Student: The target is a DUF1130-containing protein from Flavobacteriaceae.

Target sequence: MHPEIFTIGYGNQRIEDIIFKLKRFGVTLLVDVRTTPFSRFNPNFRKVKLELHLMNNDIKYLFLGNELGGRPNDVSCYTDNVVDYDKVIRTEIFQEGINAVKELSTDFNIVLLCAELNPNSCHRKAMIGDYLELMGYRVKHILKDGTILNELF

Starting nanobody: QVQLVESGGGLVQAGGSLRLSCAASGRTLSTLGYGWFRQAPGKEREFVAAIYRSGSDTYYADSVKGRFTISRDNAKNTVYLQMNSLKPEDTAVYYCAAGVTRSGLSQQSVYVYWGQGTQVTVSS

A model of the two together, with the target as the first chain:
């Protein structure tokens, strides 16, 4: 049985709310999967500030936006200028990112972070999470209310 | 868990040489790249050199290019930093780090495993 992997989207939540949920689920490594780790309306989620908040709470930070971001630089990943997840998952760089997450999940309790609140509208589920589930991982999407998508306790 | 232990630091006169070692122990990771970083007193930690898992791709900071050489011995699970023509400004604590992808090896945020550091002091 493979380890569990969490995901979370911060939306308009405060950094304290996110950290509380991460600690409640025993998260020890946050993997940032945003192509651009920036937030206009939520400065505490900009890469440098986020990394500092996590360090102060004994959570490690890893940036994998180059590998697992929803807007890859490789133009071959697009169909008619729209990202095509079927093309992205076939790339060497995506596979390197997935392999990193798989290997790190042995040492850390991992959360994948992006900005969108709803996992159903984010690459963290549609591209990364759904792929990991095909590979036998249990992926748990943490919602704003602290519950897991499609779980009843 | 992966553990990294640096050795080989010490006091050396300017113009001299040192060879740092970083022994990796614990679970073998198939995706490791290695980096050396350093932090001088009162300064932020900075990139020195990196080597990808295969040992063929190496990267160096401009300040050490031509003087420092990173290498690895996969049989010993060890990474080396050969430091030649040392200068007083090379004085720092040197950290070994291991990353899980080859992209962005000069960036600290792609490295998850870090050693405790070894002091290098270059006297004039």
């Amino acid at each position: 049985m493979h380890p569990e992997i969490f995901t979370i989207g911060y939306g308009n939540q405060r950094i304290e709310d996110i950290i509380f949920k991460l600690k409640r689920f025993g998260v020890t490594l946050l993997v940032d999967v945003r192509t651009t780790p920036f937030s206009r309306f939520n400065p505490n989620f900009r890469k440098v500030k986020l990394e500092l908040h996590l360090m102060n709470n004994d959570i490690k930070y890893l940036f994998l936006g180059n590998e697992l971001g929803g807007r890859p630089n490789d133009v071959s990943c697009y169909t008619d200028n729209v990202v095509d997840y079927d093309k992205v998952i076939r790339t060497e760089i995506f596979q390197e990112g997935i392999n990193a997450v798989k290997e790190l999940s042995t040492d850390f309790n991992i959360v994948l972070l992006c900005a969108e609140l709803n996992p159903n509208s984010c690459h963290r589920k549609a591209m990364i999470g759904d792929y990991l589930e095909l590979m036998g991982y249990r992926v748990k999407h943490i919602l704003k209310d602290g519950t897991i998508l499609n779980e009843l306790f | 868990q992966v553990q990294l232990v640096e050795s080989g630091g010490g006091l050396v006169q300017a113009g001299g040489s040192l060879r740092l070692s970083c022994a990796a122990s614990g679970r073998t990771l198939s995706t490791l790249g290695y980096g050396w970083f350093r932090q001088a007193p009162g300064k932020e930690r900075e990139f020195v050199a990196a080597i990808y898992r295969s040992g063929s791709d190496t990267y160096y900071a401009d300040s050490v290019k031509g003087r420092f050489t990173i290498s690895r011995d996969n049989a010993k699970n060890t990474v080396y930093l050969q430091m030649n023509s040392l200068k007083p400004e090379d004085t720092a604590v040197y950290y070994c780090a291991a990353g899980v992808t080859r992209s962005g090896l000069s960036q600290q945020s792609v490295y998850v495993y870090w050693g405790q550091g070894t002091q290098v002091t270059v006297s004039s």

Tutor: All structures and binding effects here are computational predictions, not experimental measurements.

Student: Could T101R/V112L boost the nanobody's binding to the target?

Tutor: No, it is predicted to reduce binding. In CDR3, T101 rests against target E67, whereas the arginine lies against target L62 and forms no salt bridge. Leucine at 112 keeps target F108 but trades L62 for L29 and L104. Neither substitution can be blamed alone, and the starting design remains the baseline.

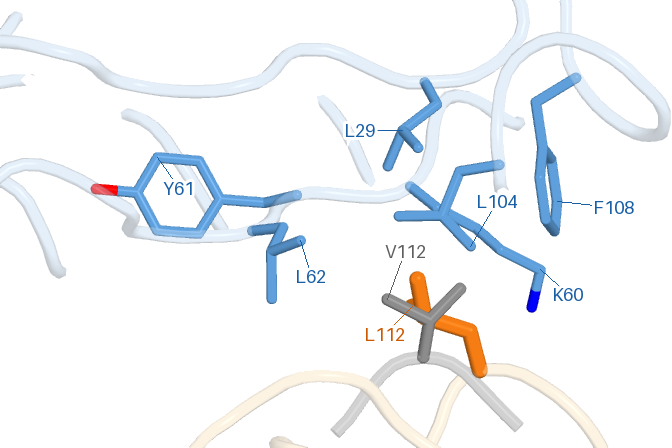
V112L is shown with target L29, L62, L104 and F108, with the old side chain gray, the new one orange and target residues blue. Here and below, any dashes link polar atoms that lie close in one sampled model; only those that persist from model to model count as bonds in the text.

Student: Is R27Y/S30G/T101Q a gain-of-affinity variant?

Tutor: No, predicted affinity falls sharply. In CDR1, R27 forms a salt bridge with target D107 and a hydrogen bond to the backbone of target E103, a residue S30 also bonds to. Losing a positive charge beside this acidic patch may be costly, but T101 changes too, and the variant cannot be placed reliably on the target.

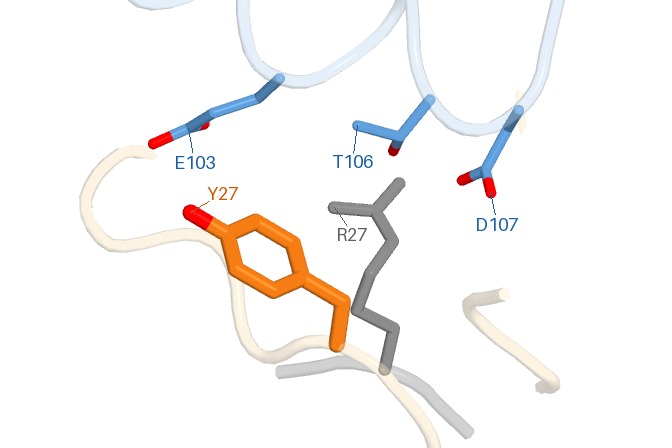
R27Y is shown with target E103, T106 and D107.

Student: Where does the nanobody's L29Y variant stand relative to the baseline?

Tutor: Behind it in predicted binding. This CDR1 leucine only grazes target E103, and the tyrosine variant's binding geometry is uncertain. So marginal a contact does not explain the loss.

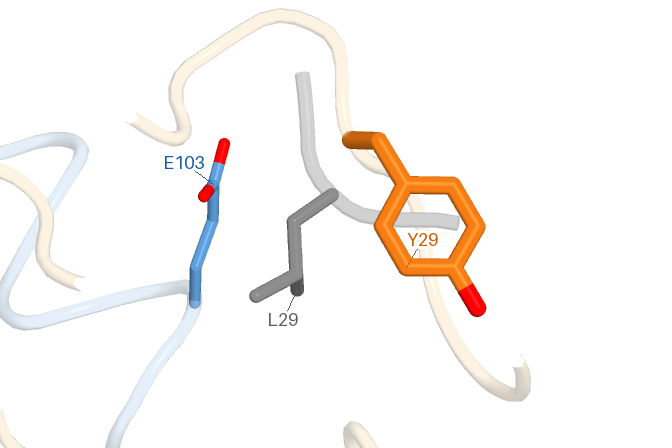
L29Y is shown with target E103.

Student: After T31V, does binding go down?

Tutor: No, it is predicted to stay about level. T31 in CDR1 touches and hydrogen-bonds to target E103, while valine, lacking the hydroxyl, makes no lasting contact. A new backbone hydrogen bond from binder Q1 to target D107 and packing of binder S30 against E103 may compensate. The baseline keeps threonine.

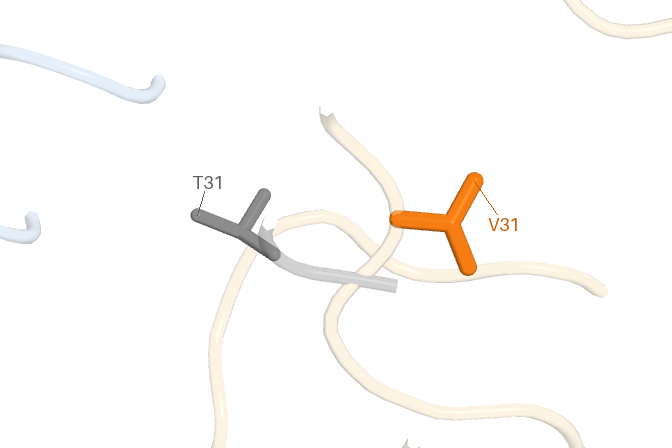
T31V is shown with the old binder laid onto the new pose and no target residue close enough to draw.

Student: What's the likely effect of T31S/T101R/S109F?

Tutor: A large predicted loss, with no dependable bound arrangement. In the baseline, T31 meets target E103, T101 meets target E67, and S109 in CDR3 hydrogen-bonds to target K47 beside Y61. Phenylalanine cannot make that bond and adds bulk, which may matter, though its effect is not isolated.

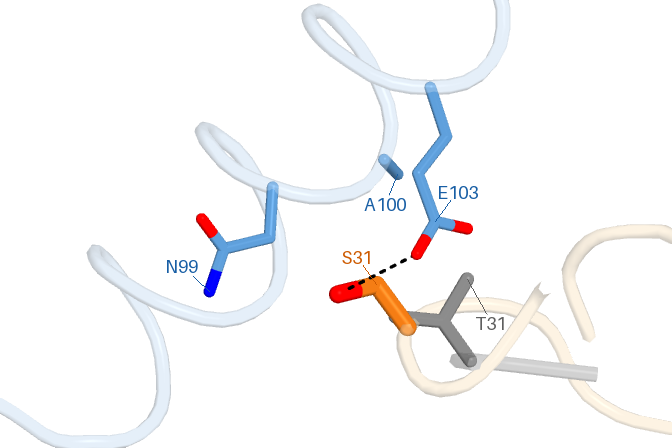
T31S is shown with target N99, A100 and E103.

Student: Is binding gained or reduced with L29F/V100L/R102L?

Tutor: Reduced, according to the prediction. In CDR3, V100 sits against target L62, A100 and L104, and R102 forms a salt bridge with target E96. The new contacts are uncertain, but leucine cannot supply that charge pair, making R102L one plausible cause.

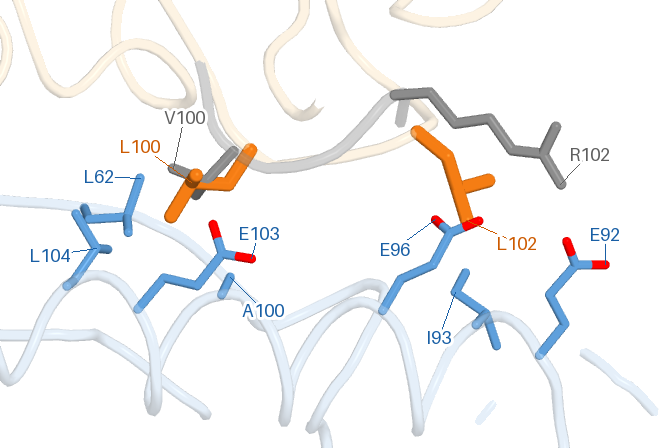
V100L and R102L are shown with target L62, E92, E96, A100 and L104, with the variant laid onto the earlier design's pose.

Student: Could Q107D boost binding?

Tutor: Yes, it is predicted to. The CDR3 glutamine only brushes target K47, whereas aspartate forms a salt bridge with it, the likely source of the gain. Elsewhere, binder Q1 gains a backbone hydrogen bond to target D107 and binder L32 meets target E96, while R27 loses target T106 and T31 loses its bond to target E103. Q107D enters the baseline.

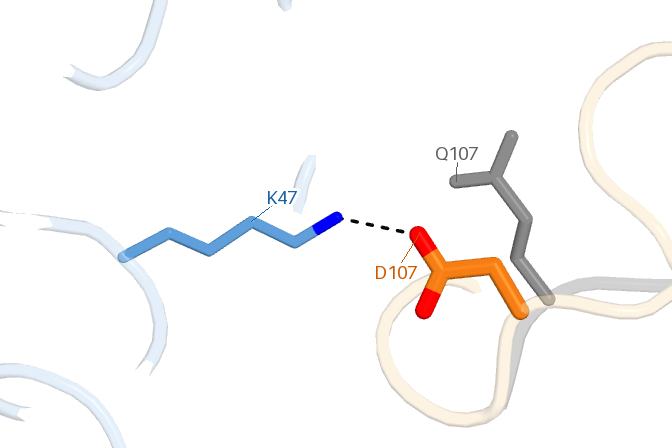
Q107D is shown with target K47.

Student: Is R102L alone a gain-of-affinity substitution?

Tutor: No, it reduces computed affinity. In this baseline, the arginine forms salt bridges with target E92 and E96. Leucine still leans on E96 but pairs with neither charge, suggesting that packing alone is not enough on this acidic helix. Binder S30 also loses its bond to target E103, and binder L32 its contact with E96. Arginine stays.

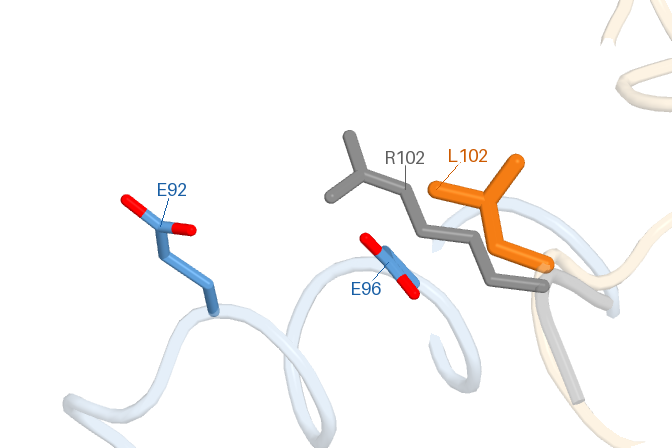
R102L is shown with target E92 and E96.

Student: Where does Y111D stand against the baseline?

Tutor: Far behind in predicted binding, with no trustworthy placement on the target. Y111 in CDR3 has only a glancing contact with target L62, too little to explain the drop. Perhaps the ring supports the loop's shape, or a charge is poorly tolerated near this nonpolar surface.

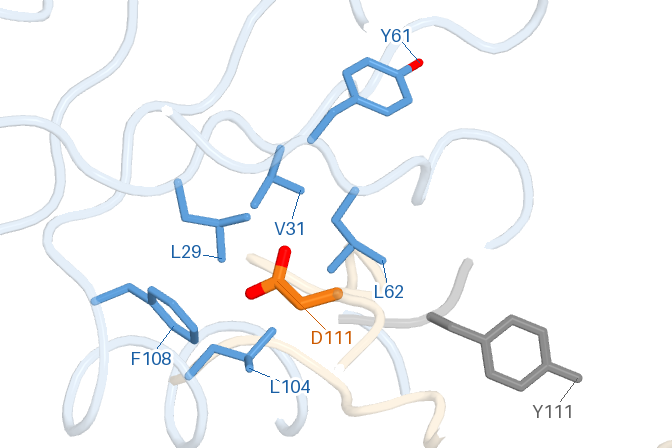
Y111D is shown with target L29, V31, Y61, L62, L104 and F108, with the variant laid onto the earlier design's pose.

Student: Does binding go down after S30G?

Tutor: No, modelled binding stays roughly level. Glycine gives up serine's hydrogen bond to target E103 and hardly reaches that residue, and binder L32 loses target E96. As with T31V, a hydroxyl bond to E103 appears dispensable. The baseline keeps serine.

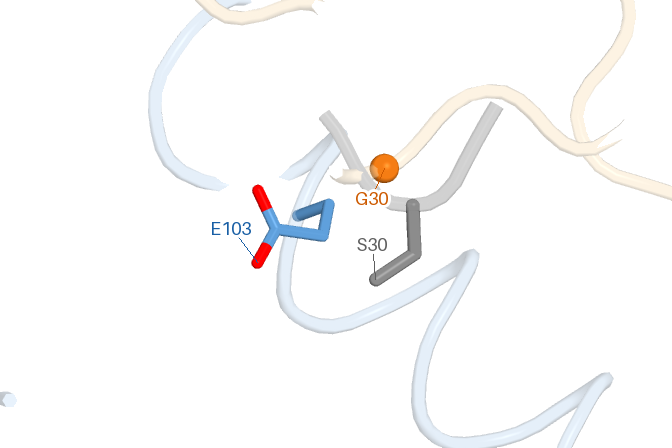
S30G is shown with target E103.

Student: What's the likely effect of L32K/S103L?

Tutor: A predicted gain. In CDR3, serine's hydrogen bond to target N66 gives way to leucine packing against N66, E67 and I93. In CDR1, lysine loses L32's contact with target E96 and finds no stable partner. Burying more surface may help, as may positive charge near an acidic helix, but the effects cannot be separated. Both substitutions carry forward.

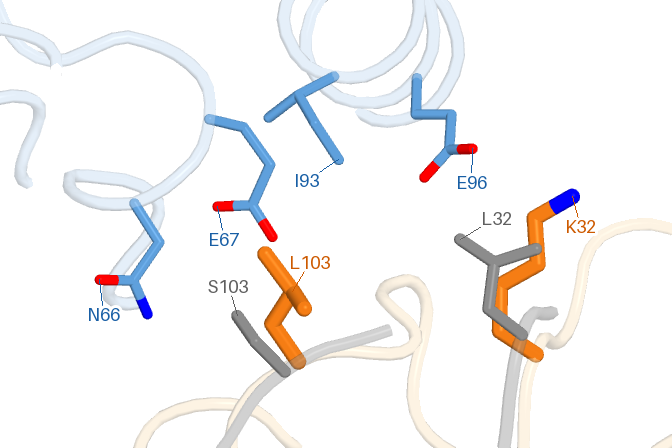
S103L and L32K are shown with target N66, E67, I93 and E96.

Student: Is binding gained or reduced with V100L/V110T/V112I?

Tutor: Gained, in the prediction. V112 touches only target F108 in this baseline, while isoleucine also reaches target L29, L62 and L104. Leucine at 100 keeps target A100 and L104 and exchanges L62 for E103. Position 110 skims target L62 and F63 either way.

Fuller coverage of the hydrophobic patch is a plausible reason, though no single substitution can take the credit. Nearby, binder R102 regains a salt bridge with target E92, while binder Y113 loses target L104 and F108. All three substitutions join the baseline.

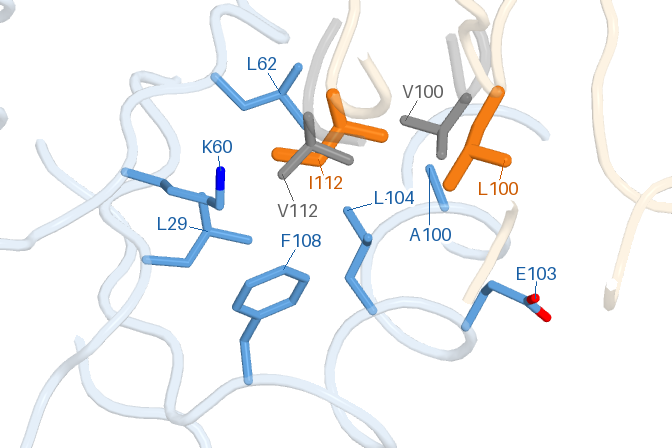
V112I and V100L are shown with target L29, L62, A100, E103, L104 and F108.

Student: Could S54E boost binding?

Tutor: Yes, predicted binding improves. Neither serine nor glutamate at this CDR2 position makes a persistent contact with the target. Binder K32 now rests against target E96, but the contacts offer no clear explanation. S54E is kept.

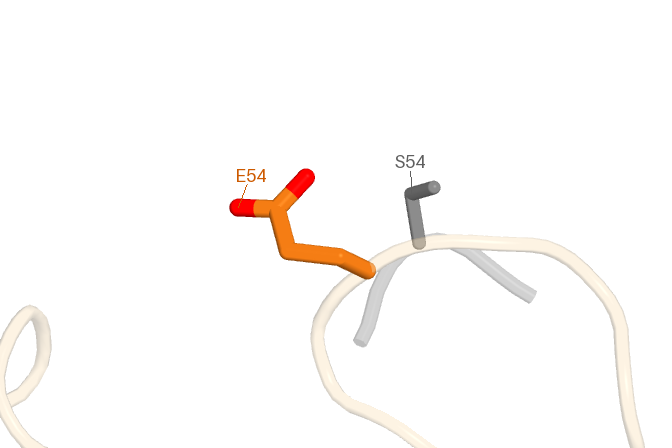
S54E is shown with no target residue close enough to draw.

Student: Is G99K a gain-of-affinity substitution?

Tutor: Yes, computed affinity improves. Neither residue at this CDR3 position engages the target consistently, so contacts do not account for it. Lysine might restrict the loop's flexibility or attract the acidic surface from a distance. It joins the baseline.

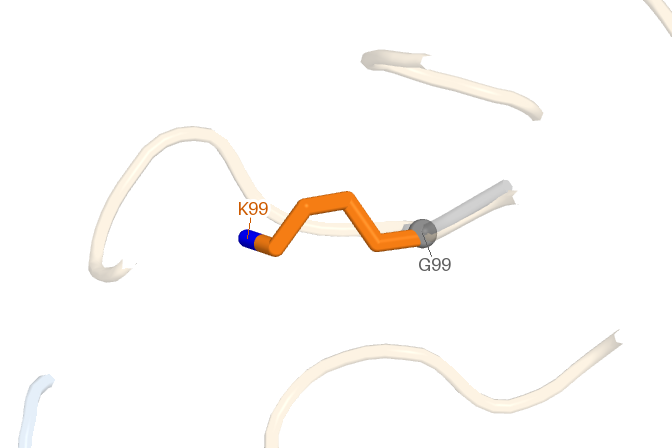
G99K is shown with no target residue near enough to include.

Student: Where does S109I stand relative to the baseline?

Tutor: Behind it in predicted binding. Isoleucine keeps the backbone hydrogen bond with target F63 and the packing against K47 and Y61, and adds packing against F63. However, serine's hydrogen bond to K47 disappears, as do binder R102's salt bridges with target E92 and E96. The extra nonpolar contact apparently does not repay those losses, so serine stays.

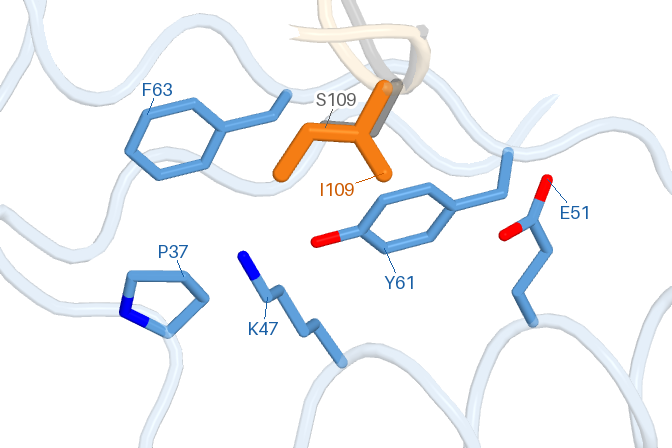
S109I is shown with target P37, K47, E51, Y61 and F63.

Student: Which design is best overall?

Tutor: The one carrying L32K/S54E/G99K/V100L/S103L/Q107D/V110T/V112I, which is predicted to bind far better than the start and has a confidently modelled interface.

Final nanobody: QVQLVESGGGLVQAGGSLRLSCAASGRTLSTKGYGWFRQAPGKEREFVAAIYREGSDTYYADSVKGRFTISRDNAKNTVYLQMNSLKPEDTAVYYCAAKLTRLGLSDQSTYIYWGQGTQVTVSS

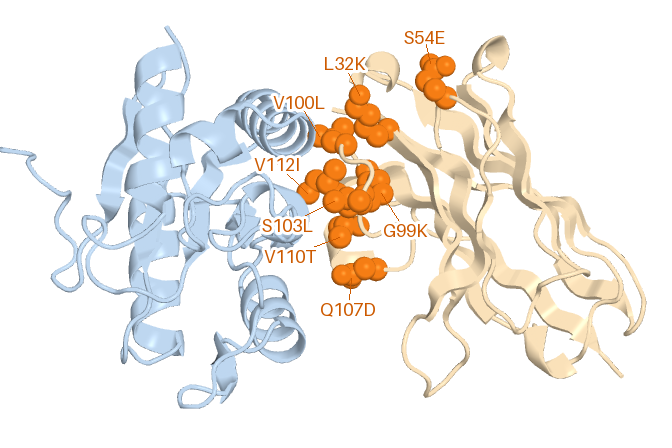
The whole final complex is shown with the target pale blue, the binder pale orange and side chains that differ from the start as orange spheres.

Student: What does this target want from a binder?

Tutor: The predictions favor an interface carried mainly by CDR3, with matched charges around a nonpolar center. Binder position 102 suits arginine, facing target E92 and E96, and position 107 suits aspartate, facing target K47. Serine at 109 also bonds to K47, while its backbone pairs with target F63.

Larger aliphatic side chains appear favored at binder positions 100 and 112, which together cover target L29, L62, A100 and L104, and at 103, against target N66 and I93. That evidence comes only from combined substitutions. In CDR1, R27 supplies a positive charge that pairs with target E103 in the final model, while the hydroxyls at 30 and 31 each seem optional. Binder E54 and K99 are favored without steady contacts of their own.

The predictions argue against leucine at binder position 102, bulky nonpolar residues at 109, aspartate at 111 and tyrosine at 29. Those last two positions scarcely meet the target, so a light contact does not mean a residue is free to change.